Designing an antibody against an IS200-like transposase domain

The target is a transposase IS200-like domain-containing protein from Bacteroidota, possibly a single domain of it. The binder is an antibody Fv.

Target sequence: MSYVKIWLHCVWCVKDRAYHIPHSFRSELLKHFRANTEDKNIHLDFINAHENHVHALINMGKQQNISTIMQYLKGESSFWINSLNMFPYHFTWQDDYYAVSIGQSQVERVRKYIQDQDAHHQRITLDDEIKQLEEKYGFERLKD

Starting design: VH: EVQLQESGTELVKPGASVKISCKASGYTYDFQIFHWVKQRPEQGLEWIGYIIIDDGYTKYNEKFKVKATLTADQSSSTAYMQLNSLTSEDSAVYFCKRNDLTESGQEYWGQGTTLTVSS VL: DIELTQSPSSLSASLGGKVTITCKASQDLGYNFGWYQHKPGKGPRLLIHYTRQPQPGIPSRFRGSGSGRDYSFSISNLEGGDIATYYCLQNYHYTTFGGGTKLEIK

Co-folded model of the target and the binder:
Amino acid sequence: MSYVKIWLHCVWCVKDRAYHIPHSFRSELLKHFRANTEDKNIHLDFINAHENHVHALINMGKQQNISTIMQYLKGESSFWINSLNMFPYHFTWQDDYYAVSIGQSQVERVRKYIQDQDAHHQRITLDDEIKQLEEKYGFERLKD
Amino acid sequence: EVQLQESGTELVKPGASVKISCKASGYTYDFQIFHWVKQRPEQGLEWIGYIIIDDGYTKYNEKFKVKATLTADQSSSTAYMQLNSLTSEDSAVYFCKRNDLTESGQEYWGQGTTLTVSS
Amino acid sequence: DIELTQSPSSLSASLGGKVTITCKASQDLGYNFGWYQHKPGKGPRLLIHYTRQPQPGIPSRFRGSGSGRDYSFSISNLEGGDIATYYCLQNYHYTTFGGGTKLEIK
């Protein structure tokens, strides 16, 4: 029997800033993510949304992969949103996403960070947030 | 059954403002978006904007961003549209519609409010 | 703005017959497309949303289809209550409507 813990902090963004997640819709969106991850056996520890992006804390199973998890989260939700007949526009997520592994000792801190998203974005932009995460975790953008 | 009742027909002078109401009745437990649509006989239908009644969030068609102001009163389930600086081009029938958050995408329409702008 | 070219502008058909209305879009709209019925003195009534999905209570004789730039709507087994003006609409980028099709039934 193997003991595996792989914690991922994931972020994905709306494709067009003219289209965003209305505040009063967020609880339904988050419920939908939780139901979908439960159906797909994805361990979603915590999820929260802001007007232009979503943060998730995921404990990935040893036979799962991040691209499949993100397709289940992003692809399914955009289809669902567009079928609801609520908005006068086509909703899409950006193709790219951010995902980083975190240590068990950081899980509480990251969960708190995800909980406090509205407060964070009174001070910094999404672009600034992504830049800070890239610097913290040592990402380098490879050409082509 | 959800029903939408709009305010009555308005006759107004150029340069004035008017406020049209759309009251929802009938019980529903749904996230509520109210849309407004303009109809002119030769011009067809034009979408104006929406408001989310729970928090007042609005989105406008760019064409109407200055002309229209959308507000709402959650306690009475009423959406409002104020039209400013009226001209003859604003003479039209104005409909509200409400979209319920359901898997079927169900929506409801008001009966229309006729606005006539004349000297 | 996304333009919708709806045709024909008017139709005449017999009870029990079938009609088809088409709508061409100025760009690819995917499935963000729908069809309304409008009778004088009443508010519009959504019949079909997301290209093919009927609203609750809409009989199966009303059908929508299409994708990309080309969409169609049909009514079979026409009844007198189907006399109305029909509009296509898109919800891909801030709703716009087609010019309408006035249906008459003999």
């Amino acid at each position: 029997m193997s003991y595996v813990k792989i914690w991922l902090h994931c972020v994905w963004c709306v494709k067009d800033r003219a289209y965003h997640i209305p505040h009063s819709f967020r609880s339904e969106l988050l419920k939908h993510f939780r139901a979908n991850t439960e159906d797909k056996n994805i361990h979603l520890d915590f999820i929260n949304a802001h007007e232009n992006h979503v943060h998730a804390l995921i404990n990935m199973g040893k036979q799962q992969n991040i691209s499949t998890i993100m397709q289940y989260l992003k692809g399914e939700s955009s289809f669902w949103i567009n079928s609801l007949n609520m908005f006068p526009y086509h909703f899409t997520w950006q193709d790219d996403y951010y995902a980083v592994s975190i240590g068990q000792s950081q899980v509480e801190r990251v969960r708190k960070y995800i909980q406090d998203q509205d407060a964070h974005h009174q001070r910094i932009t999404l672009d600034d947030e992504i830049k800070q995460l890239e610097e913290k975790y040592g990402f380098e953008r490879l050409k082509d | 059954e959800v029903q939408l009742q709009e305010s009555g027909t308005e006759l107004v002078k150029p340069g004035a403002s008017v406020k049209i109401s759309c009251k929802a009745s009938g019980y529903t437990y749904d996230f509520q978006i109210f849309h407004w649509v303009k109809q002119r006989p030769e011009q067809g239908l034009e979408w104006i904007g929406y408001i989310i009644i729970d928090d007042g969030y609005t989105k406008y068609n760019e064409k109407f961003k200055v002309k229209a102001t959308l507000t709402a009163d959650q306690s009475s389930s009423t959406a409002y549209m104020q039209l400013n600086s009226l001209t003859s081009e604003d003479s039209a029938v104005y409909f509200c519609k409400r979209n319920d958050l359901t898997e079927s995408g169900q929506e409801y329409w008001g009966q229309g409010t006729t606005l006539t702008v004349s000297s | 703005d996304i333009e919708l070219t709806q045709s024909p502008s008017s139709l005449s058909a017999s009870l029990g017959g079938k009609v088809t209305i088409t709508c061409k879009a100025s760009q690819d709209l995917g499935y963000n497309f729908g069809w309304y019925q409008h009778k004088p003195g009443k508010g519009p009534r959504l019949l079909i949303h997301y290209t093919r999905q009927p609203q609750p209570g809409i009989p199966s004789r009303f059908r929508g289809s299409g994708s990309g730039r080309d969409y169609s709507f049909s009514i079979s087994n026409l009844e007198g209550g189907d006399i109305a003006t029909y509009y296509c609409l898109q919800n891909y980028h801030y709703t716009t409507f087609g010019g309408g099709t006035k249906l008459e039934i003999k």

The site includes the target's loop and helix residues from Ala18 to Glu28, a helix around Phe79 to Leu84, and the loop from Asn85 to His90. Binder residues carry H: or L: for the heavy or light chain, numbered sequentially along each, while target residues have no prefix. Every structure and every change in binding described here comes from prediction, with nothing measured. Each trial edits the parent, the best design so far.

What happens with H:Phe31→Met in CDR-H1, H:Ile52→Arg in CDR-H2 and L:Tyr94→Phe in CDR-L3?

Result: The set is predicted to be severely damaging. In the parent, H:Phe31 lies against Ser24, Phe25 and Met86, H:Ile52 against Pro22, and L:Tyr94 against Tyr19. Losing a ring and adding a charge may disrupt this largely nonpolar packing, but the variant has no reliable structure to show it.

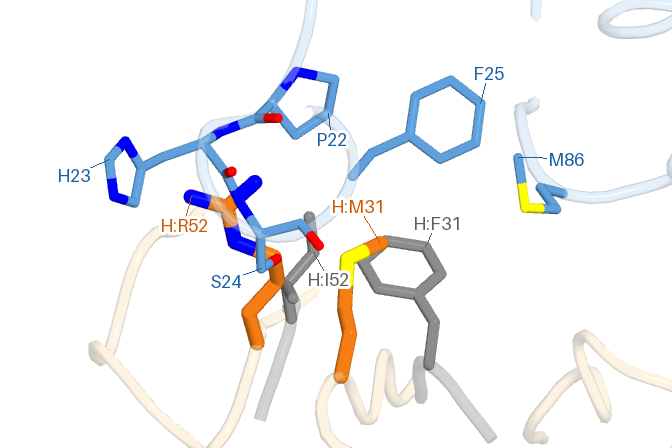
H:Phe31→Met and H:Ile52→Arg overlaid on the parent's pose near Pro22, Phe25 and Met86, with old side chains gray, new ones orange and target residues blue. Throughout, dashed lines are the polar contacts of just the one model drawn; only those that persist from model to model count as bonds in the text.

How do two larger side chains fare, H:Tyr50→Trp in CDR-H2 and H:Asn99→Gln in CDR-H3?

Result: They come out far behind in the prediction, with no convincing placement on the target. H:Tyr50 normally rests on Phe87 and Pro88, and H:Asn99 hydrogen-bonds to the Asn85 backbone. Either replacement could crowd this loop.

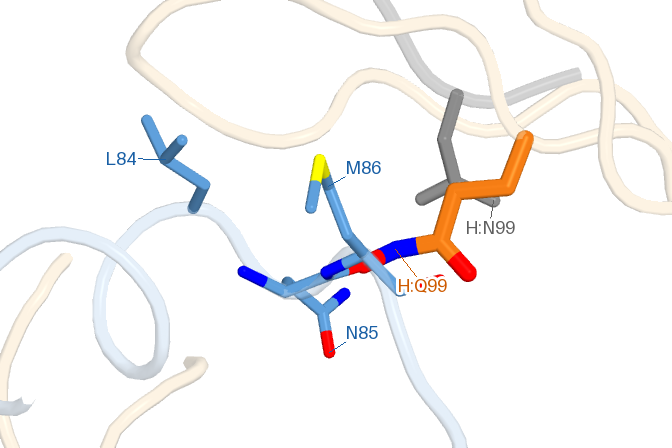
H:Asn99→Gln beside Leu84, Asn85 and Met86.

What about H:Tyr57→Pro and H:Lys59→Arg in CDR-H2, together with H:Asn99→Asp?

Result: Predicted binding suffers badly, and the complex is uncertain. The original residues hydrogen-bond to His20 and the backbones of Ala18 and Asn85, respectively. Proline cannot donate a hydrogen bond, and aspartate is a poor partner for a backbone carbonyl, though the blame cannot be divided.

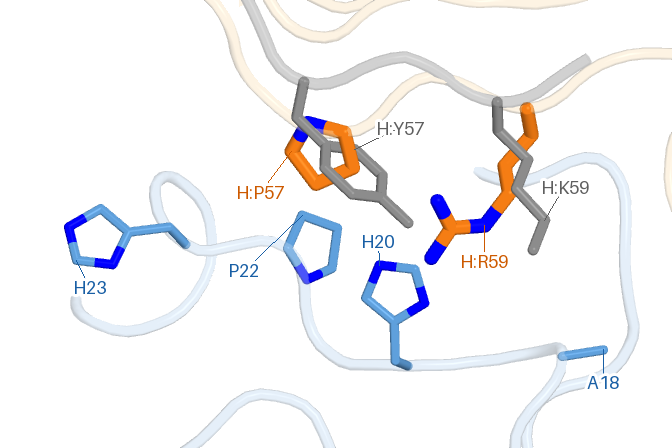
H:Tyr57→Pro and H:Lys59→Arg overlaid on the parent's pose near Ala18, His20 and Pro22.

What does removing a charge from CDR-H2 with H:Asp54→Asn do?

Result: The edit is predicted to be advantageous and is carried forward. The aspartate only grazes Ser24, and the asparagine makes no lasting contact. Nearby, H:Asp55 gains a hydrogen bond and packing with Ser24, and H:Phe31 reaches Glu28, while H:Tyr57 stops packing against His20 and H:Gly105 loses its bond to Asn85. The benefit seems indirect, perhaps because the loop settles differently without adjacent negative charges.

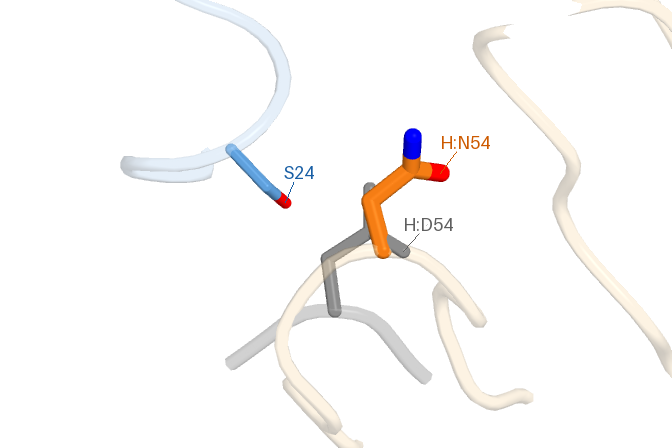
H:Asp54→Asn near Ser24.

Where do H:Asp55→Met and the CDR-H3 edits H:Asn99→Thr and H:Leu101→Gly lead?

Result: This variant falls far behind in the prediction and cannot be placed reliably. The parent's hydrogen bonds to Ser24 and the Asn85 backbone are put at risk, and glycine removes the side chain that covers Glu28, Trp80, Leu84 and Met86. Any of these could matter.

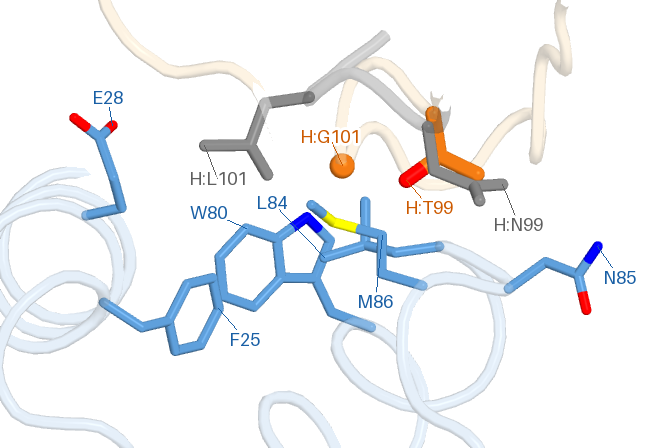
H:Leu101→Gly and H:Asn99→Thr overlaid on the parent's pose near Trp80, Leu84, Asn85 and Met86.

And H:Tyr50→Met on its own?

Result: It is predicted to be highly damaging, leaving no trustworthy pose. Methionine is hydrophobic but flexible, so the likely loss is tyrosine's flat ring against Phe87 and Pro88. Aromatic faces often pair well with proline.

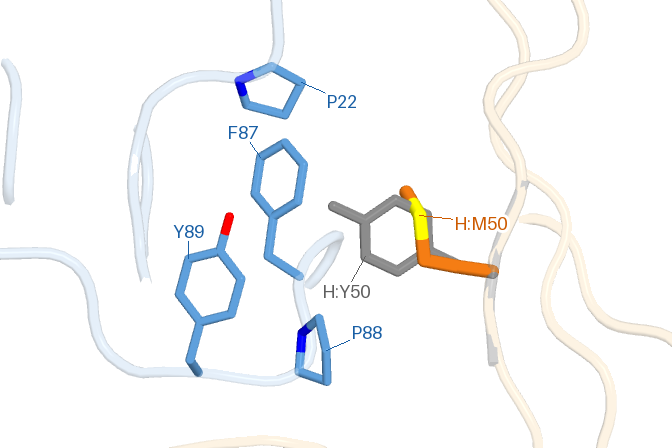
H:Tyr50→Met overlaid on the parent's pose beside Phe87 and Pro88.

What if two tyrosines are replaced, through H:Tyr57→Glu and L:Tyr94→Gly?

Result: The pair comes out ahead in the prediction, and both edits join the parent. Glutamate preserves the hydrogen bond to His20 and the contact with Pro22. Glycine gives up packing against Tyr19 and Tyr89 but keeps the backbone bond to Pro88. Among other shifts, Phe87 now meets H:Phe31 instead of H:Tyr50. Neither replaced ring appears essential, although the contacts do not clearly explain the gain.

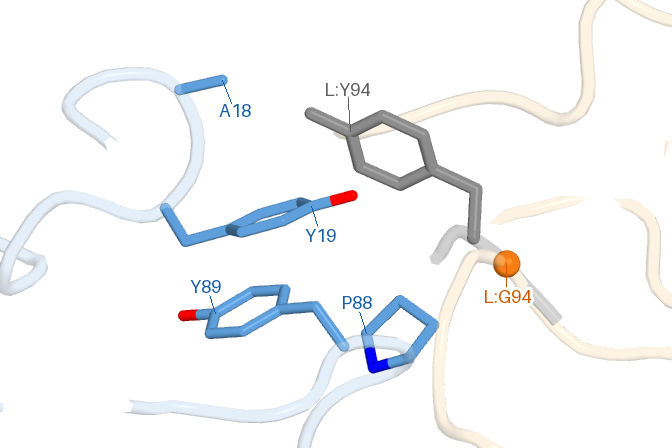
L:Tyr94→Gly near Tyr19, Pro88 and Tyr89.

Does shortening a side chain with H:Leu101→Val matter?

Result: The edit is predicted to be tolerated, without gain, so leucine stays. Valine keeps Glu28 and Met86 and trades Leu84 for Phe25 and Trp80, apparently an even exchange of hydrophobic contact.

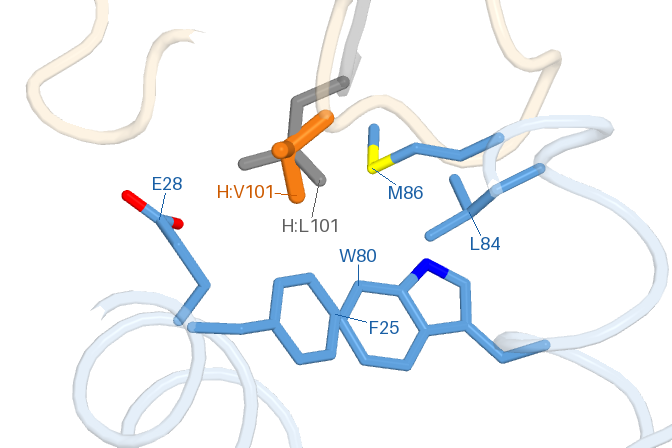
H:Leu101→Val among Phe25, Glu28, Trp80, Leu84 and Met86.

How about H:Asn54→Gln with L:Asn32→Leu in CDR-L1?

Result: Predicted binding is about level, and neither edit is kept. Glutamine only brushes Ser24, against which the parent's asparagine now packs. Leucine loses the hydrogen bond to His90 but still lies against it and also reaches Asn82. Gains and losses may cancel.

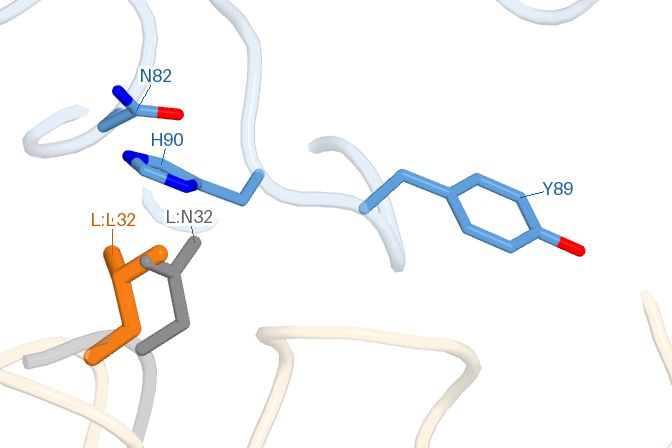
L:Asn32→Leu near Asn82, Tyr89 and His90.

What follows from H:Ile33→Phe in CDR-H1, H:Ser104→Tyr in CDR-H3 and L:Tyr92→Asp in CDR-L3?

Result: The prediction puts them far behind, without a dependable complex. In the parent, H:Ile33 fits against Met86 and Phe87, H:Ser104 skims Ser83, and L:Tyr92 holds His90 by packing and a backbone bond. The new rings might crowd the interface, or aspartate might cover His90 poorly.

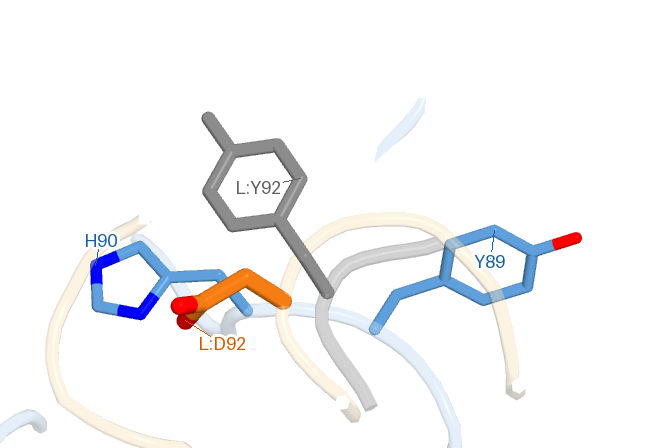
L:Tyr92→Asp beside Tyr89 and His90.

What is the effect of L:Asn91→Ser, a smaller polar residue in CDR-L3?

Result: It is predicted to be damaging. The backbone bond to Tyr89 survives, but the hydrogen bond to Asn85 and packing against Pro88 disappear. Serine is probably too short, and a bond gained between L:His49 and the Ser83 backbone does not compensate.

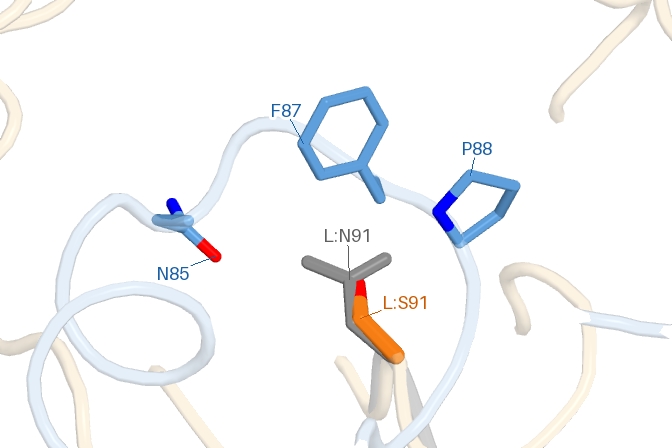
L:Asn91→Ser near Asn85, Phe87 and Pro88.

What if the first CDR of each chain changes, with H:Asp30→Ser, L:Gly30→Lys and L:Asn32→Leu?

Result: Together they are predicted to be advantageous, and all three are kept. Serine replaces a negative charge close to Glu28 with a hydrogen bond to it. Lysine reaches His90, where glycine has no stable contact, and leucine again trades its predecessor's His90 hydrogen bond for packing against Asn82. Relief of repulsion and fuller coverage of His90 are plausible reasons, though no edit is isolated.

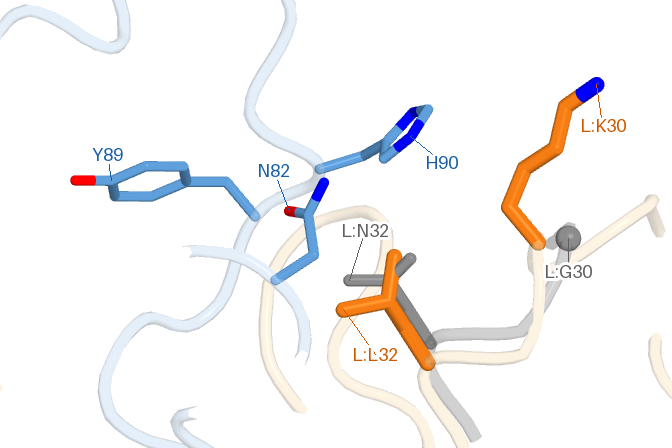
L:Asn32→Leu and L:Gly30→Lys near Asn82, Tyr89 and His90.

How do two aliphatic replacements, H:Asp55→Leu and L:Tyr92→Ile, compare with the parent?

Result: They trail it by a wide margin in the prediction, and their placement is unresolved. Leucine cannot reproduce aspartate's side-chain hydrogen bonding at Ser24, and branched isoleucine may fit His90 less well than a flat ring.

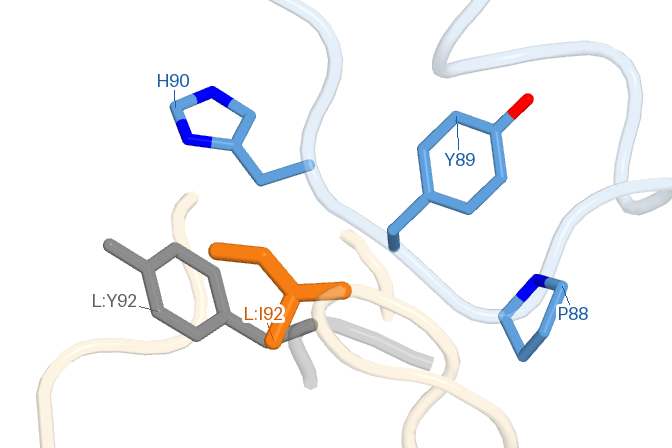
L:Tyr92→Ile overlaid on the parent's pose near Pro88, Tyr89 and His90.

What comes of replacing two acids, through H:Asp55→Asn and, in CDR-H3, H:Glu107→His?

Result: The pair is predicted to be strongly damaging. Asparagine loses the Ser24 hydrogen bond and makes only glancing contact with His23 and Ser24. Histidine touches Asn85 without glutamate's hydrogen bond, and L:Asn91 slips off Pro88. The lost bonds may be responsible, in unknown shares.

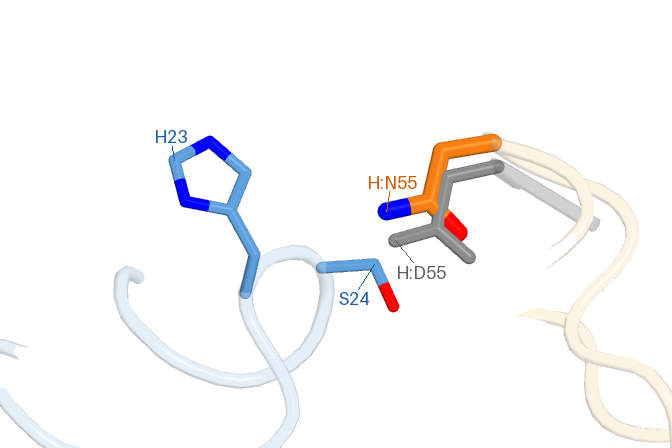
H:Asp55→Asn near His23 and Ser24.

What does H:Phe34→Val in CDR-H1 do alongside H:Leu101→Val?

Result: The combination is predicted to be tolerated, about level with the parent, which stays. Neither residue at H:34 makes steady target contact, and H:Val101 keeps Glu28 while exchanging Leu84 for Met86. H:Lys59 gains contact with Pro88 and H:Asp55 loses its Ser24 bond, suggesting that this bond is not indispensable.

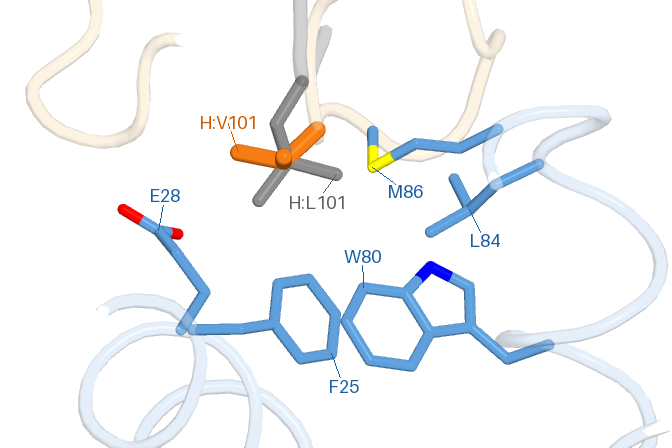
H:Leu101→Val beside Glu28, Leu84 and Met86.

The best design carries H:Asp30→Ser, H:Asp54→Asn, H:Tyr57→Glu, L:Gly30→Lys, L:Asn32→Leu and L:Tyr94→Gly. It comes out far ahead of the start in the prediction, with moderate confidence in its modelled interface.

Final design: VH: EVQLQESGTELVKPGASVKISCKASGYTYSFQIFHWVKQRPEQGLEWIGYIIINDGETKYNEKFKVKATLTADQSSSTAYMQLNSLTSEDSAVYFCKRNDLTESGQEYWGQGTTLTVSS VL: DIELTQSPSSLSASLGGKVTITCKASQDLKYLFGWYQHKPGKGPRLLIHYTRQPQPGIPSRFRGSGSGRDYSFSISNLEGGDIATYYCLQNYHGTTFGGGTKLEIK

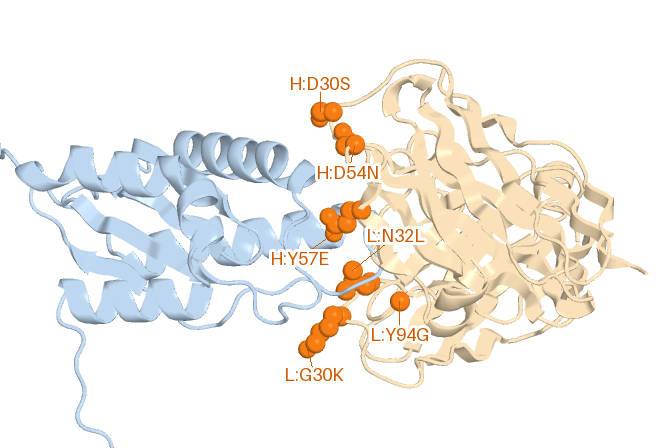
The whole final complex, with the target pale blue, the binder pale orange and side chains that differ from the start as orange spheres.

What, then, does this target want? The predictions favor a close fit around its Asn85 to His90 loop. Hydrophobic H:Phe31 and H:Ile33 cover Met86 and Phe87, the H:Tyr50 ring meets Pro88, and polar H:Asn99, H:Glu107 and L:Asn91 hydrogen-bond to Asn85. CDR-L3 pairs backbone to backbone with the loop, for which glycine suffices at L:94, while L:Lys30, L:Leu32 and L:Tyr92 surround His90. Elsewhere they favor neutral polar residues at H:30 and H:54, a hydrogen-bond partner for His20 at H:57, and leucine or valine at H:101.

They disfavor methionine at H:50, serine at L:91 and probably a negative charge beside Glu28. Keeping H:Asp55, H:Asn99 and L:Tyr92 also looks prudent, although the evidence against replacing them comes only from combined edits.